Student: The target is a T9SS type A sorting domain-containing protein from the Bacteroidota/Chlorobiota group, possibly just one domain of it.

Target: MVAGSFNLSQNFPNPFNPTTNIRFSIPNSALTTLKVYNMVGQEVATLVNGQKEAGVYFVDFDASKLASGVYLYKLQSGSYVETKKMVLVK

Starting nanobody: QVQLQESGGGLVQPGGSLRLSCAASGDISNVILVGWYRQAPGHQRELVAVKDSDSFTYYTESVKGRFTISRDNARKMVYLQMNSLKPEDTAVYYCNALIWEEEGENDDLNSYWGQGTQVTVSS

The two are predicted to dock like this:
């Protein structure tokens, strides 16, 4: 599947317990990271870190060891950056 | 650098109300989330409420329907309206701002805290 644009989707399900899926797309090959942060700015997970070809990606996140609350996930691909919020309810 | 200062704490009877204020100074142009946390003696600091610059809010279950977080971006203020206060709400309340800062080659989320304001709800 060929992506025509950058996109970071809202995770689904949201709220989630304890697993969710994050969909993103990139239109160009680039060094790509998808990282999760807690509300005090600490990185608690790295879900993607590497060179990625243009495409659409679906990434599972398992938060079974994290506390209920709000988390941020940030996609960076080349110069594209987008952040979204997700709610963990255990 | 960002500095936060809380005010509005005090002693109140059960069922009473207080409004906490948090004044921010410094560069807050990249604030992602603002929030209120609280810590009672012998307990870990816990989230009370958080809000972004738009319509996102989250409240811990024990305060839903009683507390309201709001912000005034022009005045760099964050508020927590606390109604129907209970003895269990007794704690030091801290204001927090989560800010994306660009430092050379690093883009990091940084968290800033105030010094806290005491809220005491007498039984």
């Amino acid at each position: 599947m060929v992506a025509g644009s950058f996109n970071l989707s809202q995770n689904f399900p949201n709220p989630f317990n304890p697993t969710t899926n994050i969909r993103f797309s990139i239109p160009n090959s680039a060094l790509t990271t998808l990282k999760v942060y807690n509300m005090v700015g600490q990185e608690v997970a790295t879900l993607v870190n590497g060179q990625k070809e243009a495409g659409v990606y679906f990434v599972d996140f398992d938060a079974s060891k994290l506390a209920s609350g709000v988390y941020l996930y940030k996609l960076q691909s080349g110069s594209y950056v987008e952040t979204k919020k997700m709610v963990l309810v255990k | 650098q960002v500095q936060l200062q809380e005010s509005g704490g005090g002693l109140v009877q059960p069922g009473g109300s207080l409004r906490l204020s948090c004044a921010a100074s410094g560069d807050i142009s990249n604030v992602i989330l603002v929030g209120w946390y609280r810590q009672a003696p012998g307990h870990q600091r816990e989230l009370v409420a958080v809000k972004d610059s738009d319509s996102f809010t989250y409240y811990t279950e024990s305060v839903k329907g009683r507390f309201t977080i709001s912000r005034d971006n022009a005045r760099k203020m964050v508020y927590l309206q606390m109604n129907s206060l209970k003895p269990e709400d007794t704690a030091v309340y801290y204001c927090n701002a989560l800010i994306w800062e660009e430092e050379g080659e690093n883009d990091d989320l940084n968290s800033y805290w105030g010094q806290g304001t005491q809220v005491t709800v007498s039984s």

How does the nanobody sit?

Tutor: Every structure and outcome here is computed, with no binding measurements behind it. Numbering is sequential along each chain, without an antibody scheme.

The binder's CDR1 and CDR2 lie against target strands carrying Val70, Leu72, Lys85 and Val87, with binder Asp52 forming a salt bridge to that lysine. Its CDR3 and framework Trp113 meet target Tyr37 and the adjoining loop of Met39, Val40 and Gly41.

Student: Each round mutates the parent sequence, the best binder design so far. What does Leu98→Ile do?

Tutor: Leu98, in CDR3, rests on target Met39 and Val40. Predicted binding is weaker, with no reliable placement on the target. Isoleucine is equally hydrophobic but branches nearer the backbone, so shape probably matters here.

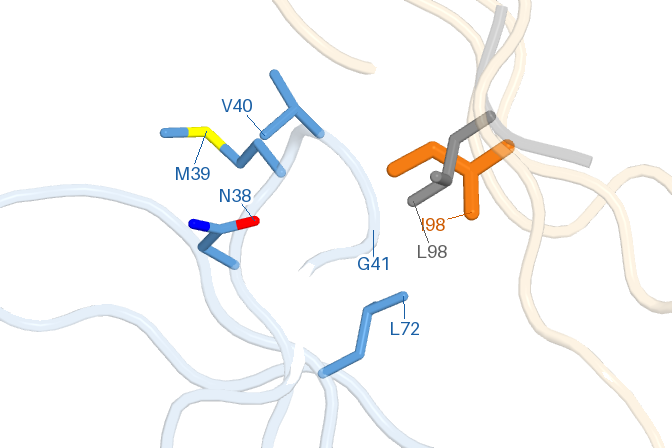
Leu98→Ile (old side chain gray, new orange) beside target Met39, Val40 and Gly41 (blue). These views use one predicted model apiece and draw its polar contacts as dashes; a bond that most other predictions lack is treated as absent in the text.

Student: And Leu109→Ile with Ser111→Tyr?

Tutor: In CDR3, Leu109 touches target Tyr37 and Gly41, and Ser111 touches target Val40. The pair is expected to hurt badly, and the pose is uncertain. Tyrosine may crowd the target loop, though either mutation could be responsible.

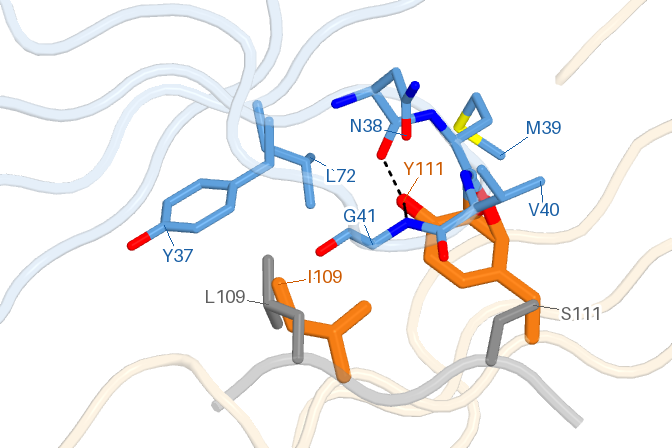
Leu109→Ile and Ser111→Tyr near target Tyr37, Val40 and Gly41.

Student: What about Leu109→Met with Ser111→Val?

Tutor: The same contacts are at stake. This variant is inferior by the score, though less drastically, and also lacks a trustworthy pose. Simply offering hydrophobic side chains at both positions seems insufficient.

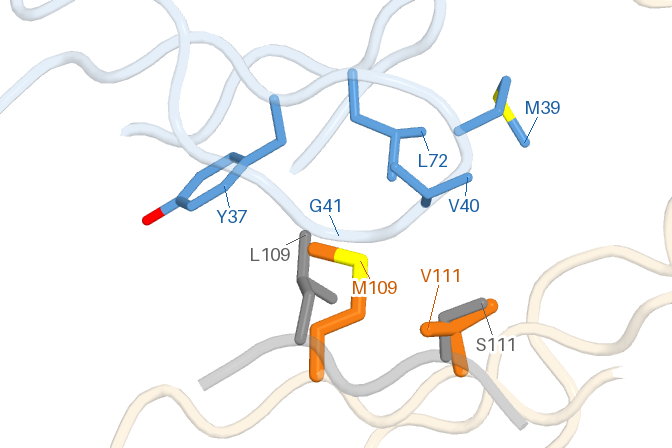
Leu109→Met and Ser111→Val near target Tyr37, Val40 and Gly41.

Student: Suppose we combine Leu33→Gly, Asp52→Ala, Phe56→Pro and Leu98→Lys.

Tutor: Binder Leu33, Asp52 and Phe56 all meet target Lys85; Phe56 also covers target Val70 and Val87, while Leu98 lies on the Met39 loop. Predicted binding is much weaker, with no settled pose. Removing the salt bridge, trimming hydrophobic surface and placing a charge by the loop could each contribute.

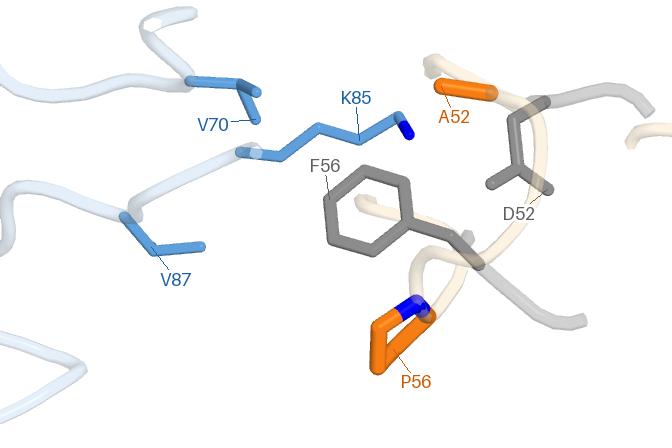
Phe56→Pro and Asp52→Ala, overlaid on the parent's pose, with target Val70, Lys85 and Val87.

Student: How about Ile32→Tyr, Phe56→Val, Asn96→Arg and Leu109→Phe?

Tutor: Ile32 contacts target Leu72, and Asn96 grazes target Met39; Phe56 and Leu109 sit as before. The set is predicted to be very harmful, and no convincing complex emerges. Arginine may suit the methionine's surroundings poorly, but no single mutation can be blamed.

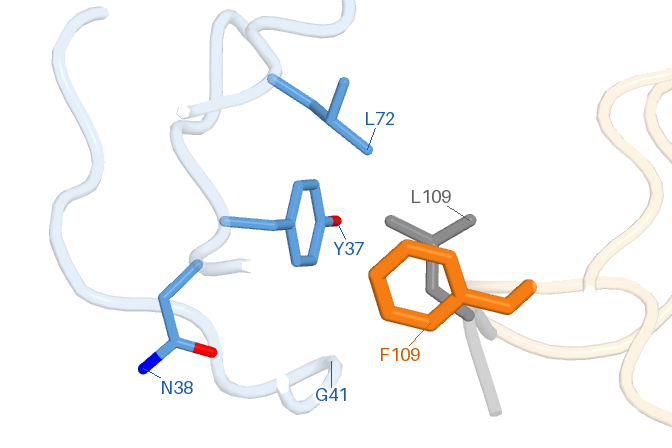
Leu109→Phe with target Tyr37, Gly41 and Leu72.

Student: And Ile32→Tyr alongside Val50→Thr, Asp52→Glu and Asn96→Val?

Tutor: Besides Ile32's contact and Asp52's salt bridge, this alters light touches from Val50 on target Met39 and Val70, and from Asn96 on Met39. It is a poorer predicted binder, with a doubtful pose. Glutamate keeps the charge but reaches farther, which might misalign the bridge, although the other mutations cloud that reading.

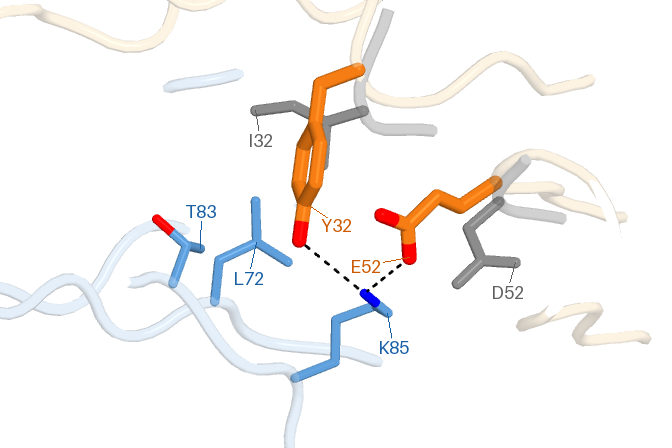
Ile32→Tyr and Asp52→Glu near target Leu72 and Lys85.

Student: What happens with Phe56→Leu alone?

Tutor: The ring, in CDR2, spans target Val70, Lys85 and Val87. Predicted binding is stronger, so this becomes the parent sequence. Leucine gives up Val87 but keeps the others, while binder Leu33 and Val50 gain packing on target Val70, and binder Tyr58 reaches target Ser68. A smaller hydrophobic side chain may let its neighbours settle closer.

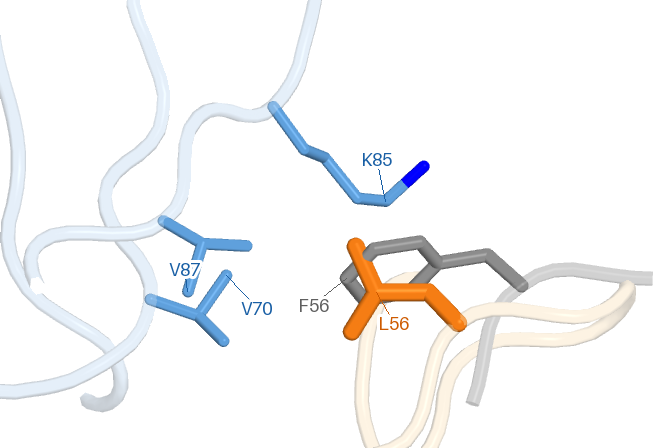
Phe56→Leu with target Val70, Lys85 and Val87.

Student: Then Leu33→Tyr with Ser111→Gly?

Tutor: Leu33, in CDR1, now nestles among target Met39, Val70 and Lys85, while Ser111 meets target Val40. The variant is far inferior by the score and cannot be placed reliably. Tyrosine might overfill its space, or glycine might loosen CDR3.

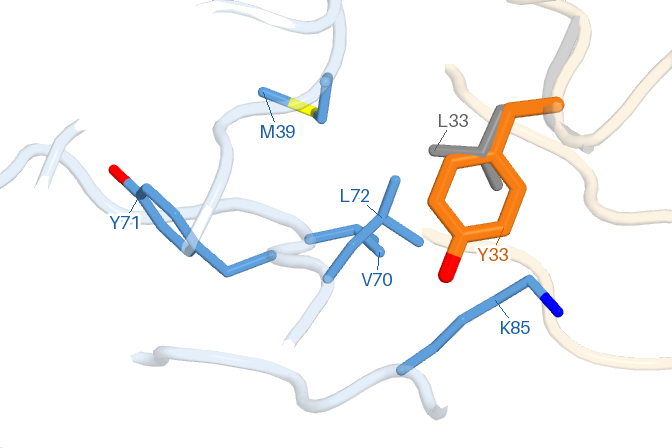
Leu33→Tyr, overlaid on the parent's pose, with target Met39, Val70 and Lys85.

Student: What does Leu56→Ser do?

Tutor: Leu56 lies against target Val70 and Lys85. Serine is expected to hurt greatly, and leaves no dependable pose. Being short and polar, it probably cannot cover the valine or the lysine's hydrocarbon stem. Shrinking this position evidently has a limit.

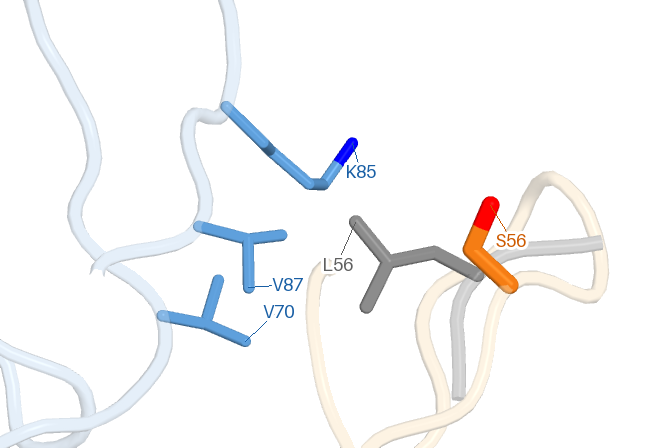
Leu56→Ser, overlaid on the parent's pose, with target Val70, Lys85 and Val87.

Student: And Leu56→Phe, Tyr58→Leu, Leu98→Tyr and Asp107→Thr together?

Tutor: Leu56 and Leu98 sit as described. Tyr58 stretches over target Ser68, Gly69, Val70 and Val87, and Asp107 brushes target Lys74. This is a much poorer predicted binder, with its placement unresolved. It undoes the favorable mutation at 56, and may also suffer from losing Tyr58's broad ring or crowding position 98.

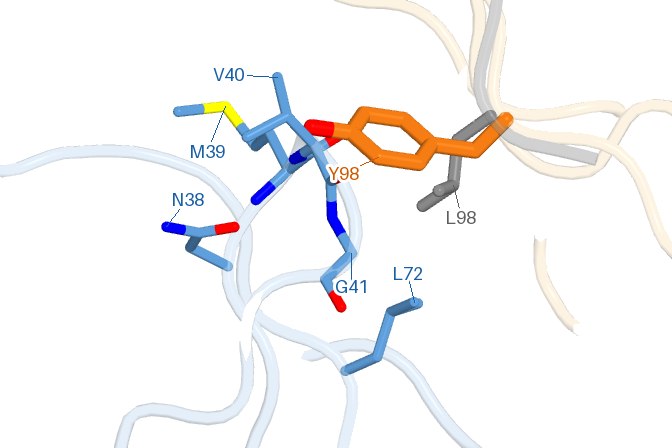
Leu98→Tyr, overlaid on the parent's pose, with target Met39, Val40 and Leu72.

Student: What of Ile32→Leu, Tyr58→Phe, Leu98→Lys and Leu109→Val?

Tutor: The old residues contact, respectively, the target's Leu72, the patch around Val70, the Met39 loop and Tyr37. Predicted binding is far weaker, and the pose unreliable. Lysine against a hydrophobic loop is a plausible cause, so this says little about Tyr58's hydroxyl.

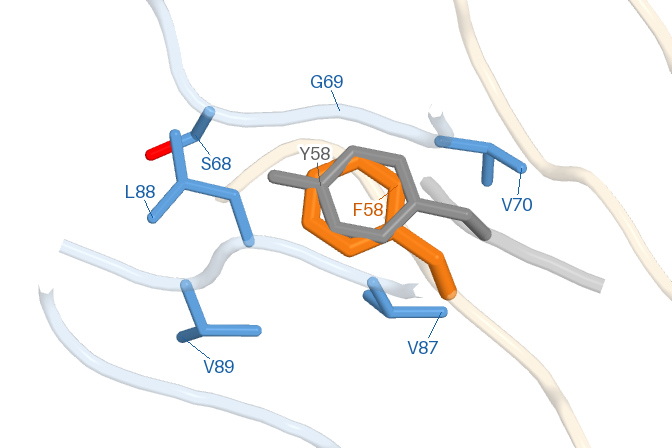
Tyr58→Phe with target Ser68, Gly69, Val70 and Val87.

Student: How does Ile32→Glu with Leu98→Tyr fare?

Tutor: Ile32 leans on target Leu72, and Leu98 on target Met39 and Val40. Together the mutations are predicted to be very harmful, yielding no credible pose. A charge beside leucine and a bulky ring against the loop could both fit badly.

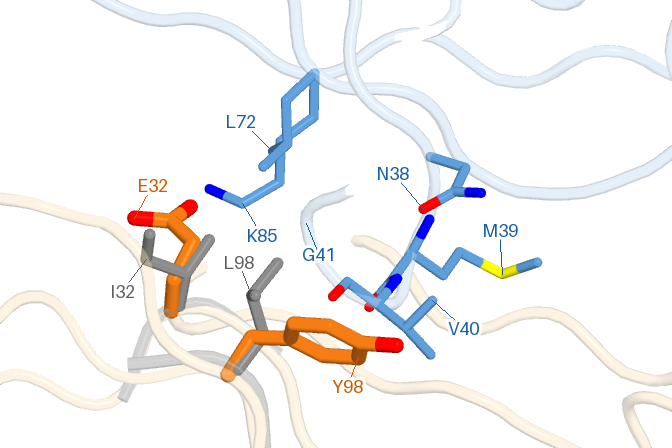
Ile32→Glu and Leu98→Tyr, overlaid on the parent's pose, with target Met39, Val40 and Leu72.

Student: Consider Asp52→Trp, Tyr58→Leu, Asn96→Tyr and Asn106→Met.

Tutor: Asp52 pairs with target Lys85, and Tyr58 covers the Val70 patch. Asn96 skims the target's Met39 and Val40, and Asn106 its Lys74. By the score this is greatly inferior, with no clear pose. Tryptophan cannot form the salt bridge, one of several possible costs.

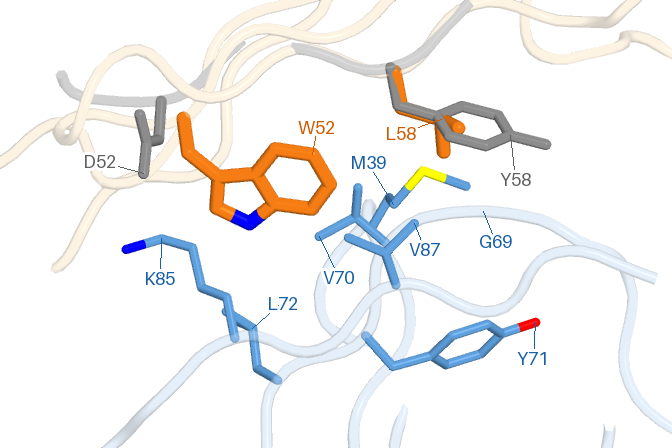
Asp52→Trp and Tyr58→Leu, overlaid on the parent's pose, with target Val70, Lys85 and Val87.

Student: And Leu33→Asp by itself?

Tutor: Leu33 touches target Met39, Val70 and Lys85. Predicted binding is much weaker, and the model finds no firm placement. Despite the nearby lysine, this site probably needs hydrophobic packing, and burying a carboxylate against methionine and valine is costly.

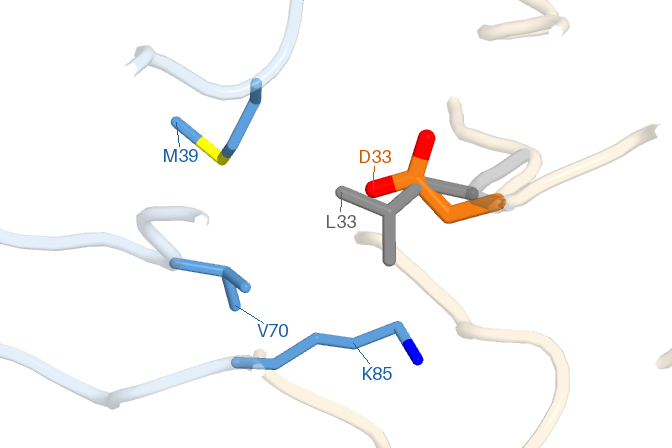
Leu33→Asp, overlaid on the parent's pose, with target Met39, Val70 and Lys85.

Student: What about Trp100→Asp with Leu109→Phe?

Tutor: In the parent's CDR3, Trp100 rests on target Thr83 and Leu109 on target Tyr37. The pair is predicted to be helpful and is carried forward. Phe109 reaches target Tyr37, Leu72, Lys74 and Thr83, while Asp100 lightly touches Lys74. The binder's own framework Tyr37 also gains contact with target Val40.

Removing tryptophan may free room for the phenylalanine ring. Phe109 appeared earlier in an unfavorable set that kept Trp100, but neither mutation is tested alone.

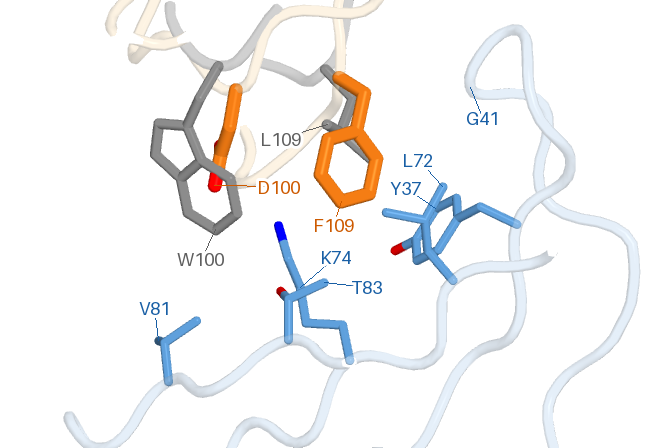
Trp100→Asp and Leu109→Phe with target Tyr37, Leu72, Lys74 and Thr83.

Student: And Ile32→Val, Ser53→Thr, Glu102→Pro and Asp108→Pro?

Tutor: Ile32 now contacts target Leu72 and Lys85, Asp108 grazes target Lys74, and Ser53 and Glu102 have no lasting target contact. The result is a better predicted binder, and all four are kept. Pro108 settles against target Tyr37, and Val32 retains Leu72, though it and binder Leu56 both lose Lys85. Thr53 and Pro102 still make no consistent contact. The prolines may stiffen CDR3 usefully, but the credit cannot be divided.

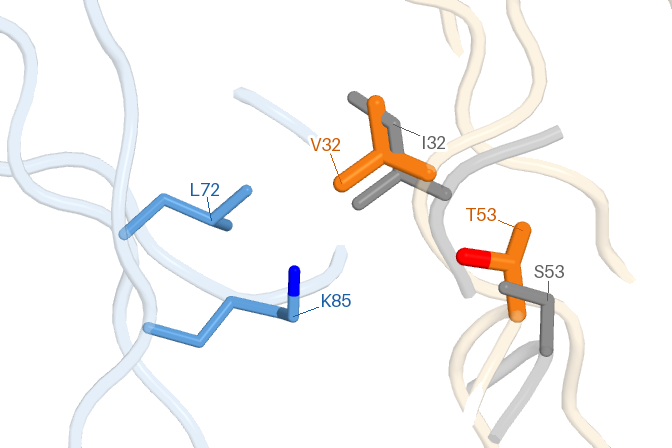
Ile32→Val and Ser53→Thr with target Leu72 and Lys85.

Student: Which design comes out best overall?

Tutor: That one, carrying Ile32→Val, Ser53→Thr, Phe56→Leu, Trp100→Asp, Glu102→Pro, Asp108→Pro and Leu109→Phe. Its predicted binding is far stronger than the starting design's, and its interface is modelled with confidence, now including a salt bridge from binder Asp100 to target Lys74.

Final nanobody: QVQLQESGGGLVQPGGSLRLSCAASGDISNVVLVGWYRQAPGHQRELVAVKDTDSLTYYTESVKGRFTISRDNARKMVYLQMNSLKPEDTAVYYCNALIDEPEGENDPFNSYWGQGTQVTVSS

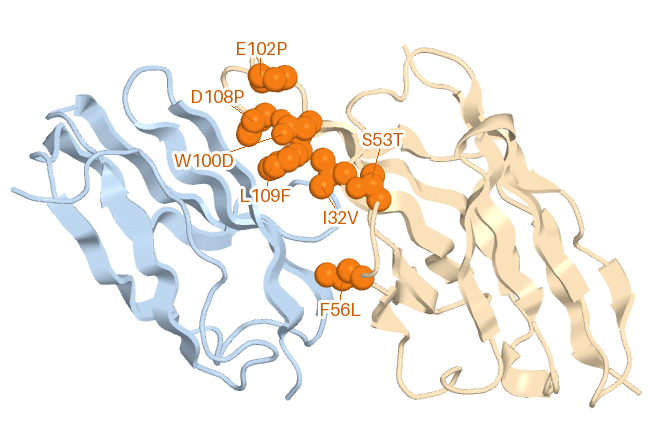
The final complex, with the target pale blue, the binder pale orange and side chains differing from the start as orange spheres.

Student: So what does this target want from a binder?

Tutor: The predictions favor well-fitted hydrophobic packing, supported by acidic partners for the target's lysines. Around target Met39 and Val70, they favor binder Leu33, Val50 and Leu56, with Tyr58 extending to target Val87. At the target's Val40 loop they favor binder Leu98 and a small Ser111, backed by framework Tyr37 and Trp113.

Binder Val32 and Phe109 cover target Leu72, and Phe109 joins Pro108 against target Tyr37. Binder Asp52 and Asp100 pair with target Lys85 and Lys74, respectively.

Single mutations give the clearest predicted warnings: avoid aspartate at binder position 33, serine at 56 and isoleucine at 98. Bulky rings at 32, 33, 98 or 111, lysine at 98 and replacing Asp52 or Tyr58 also look unfavorable, though that evidence comes only from combinations.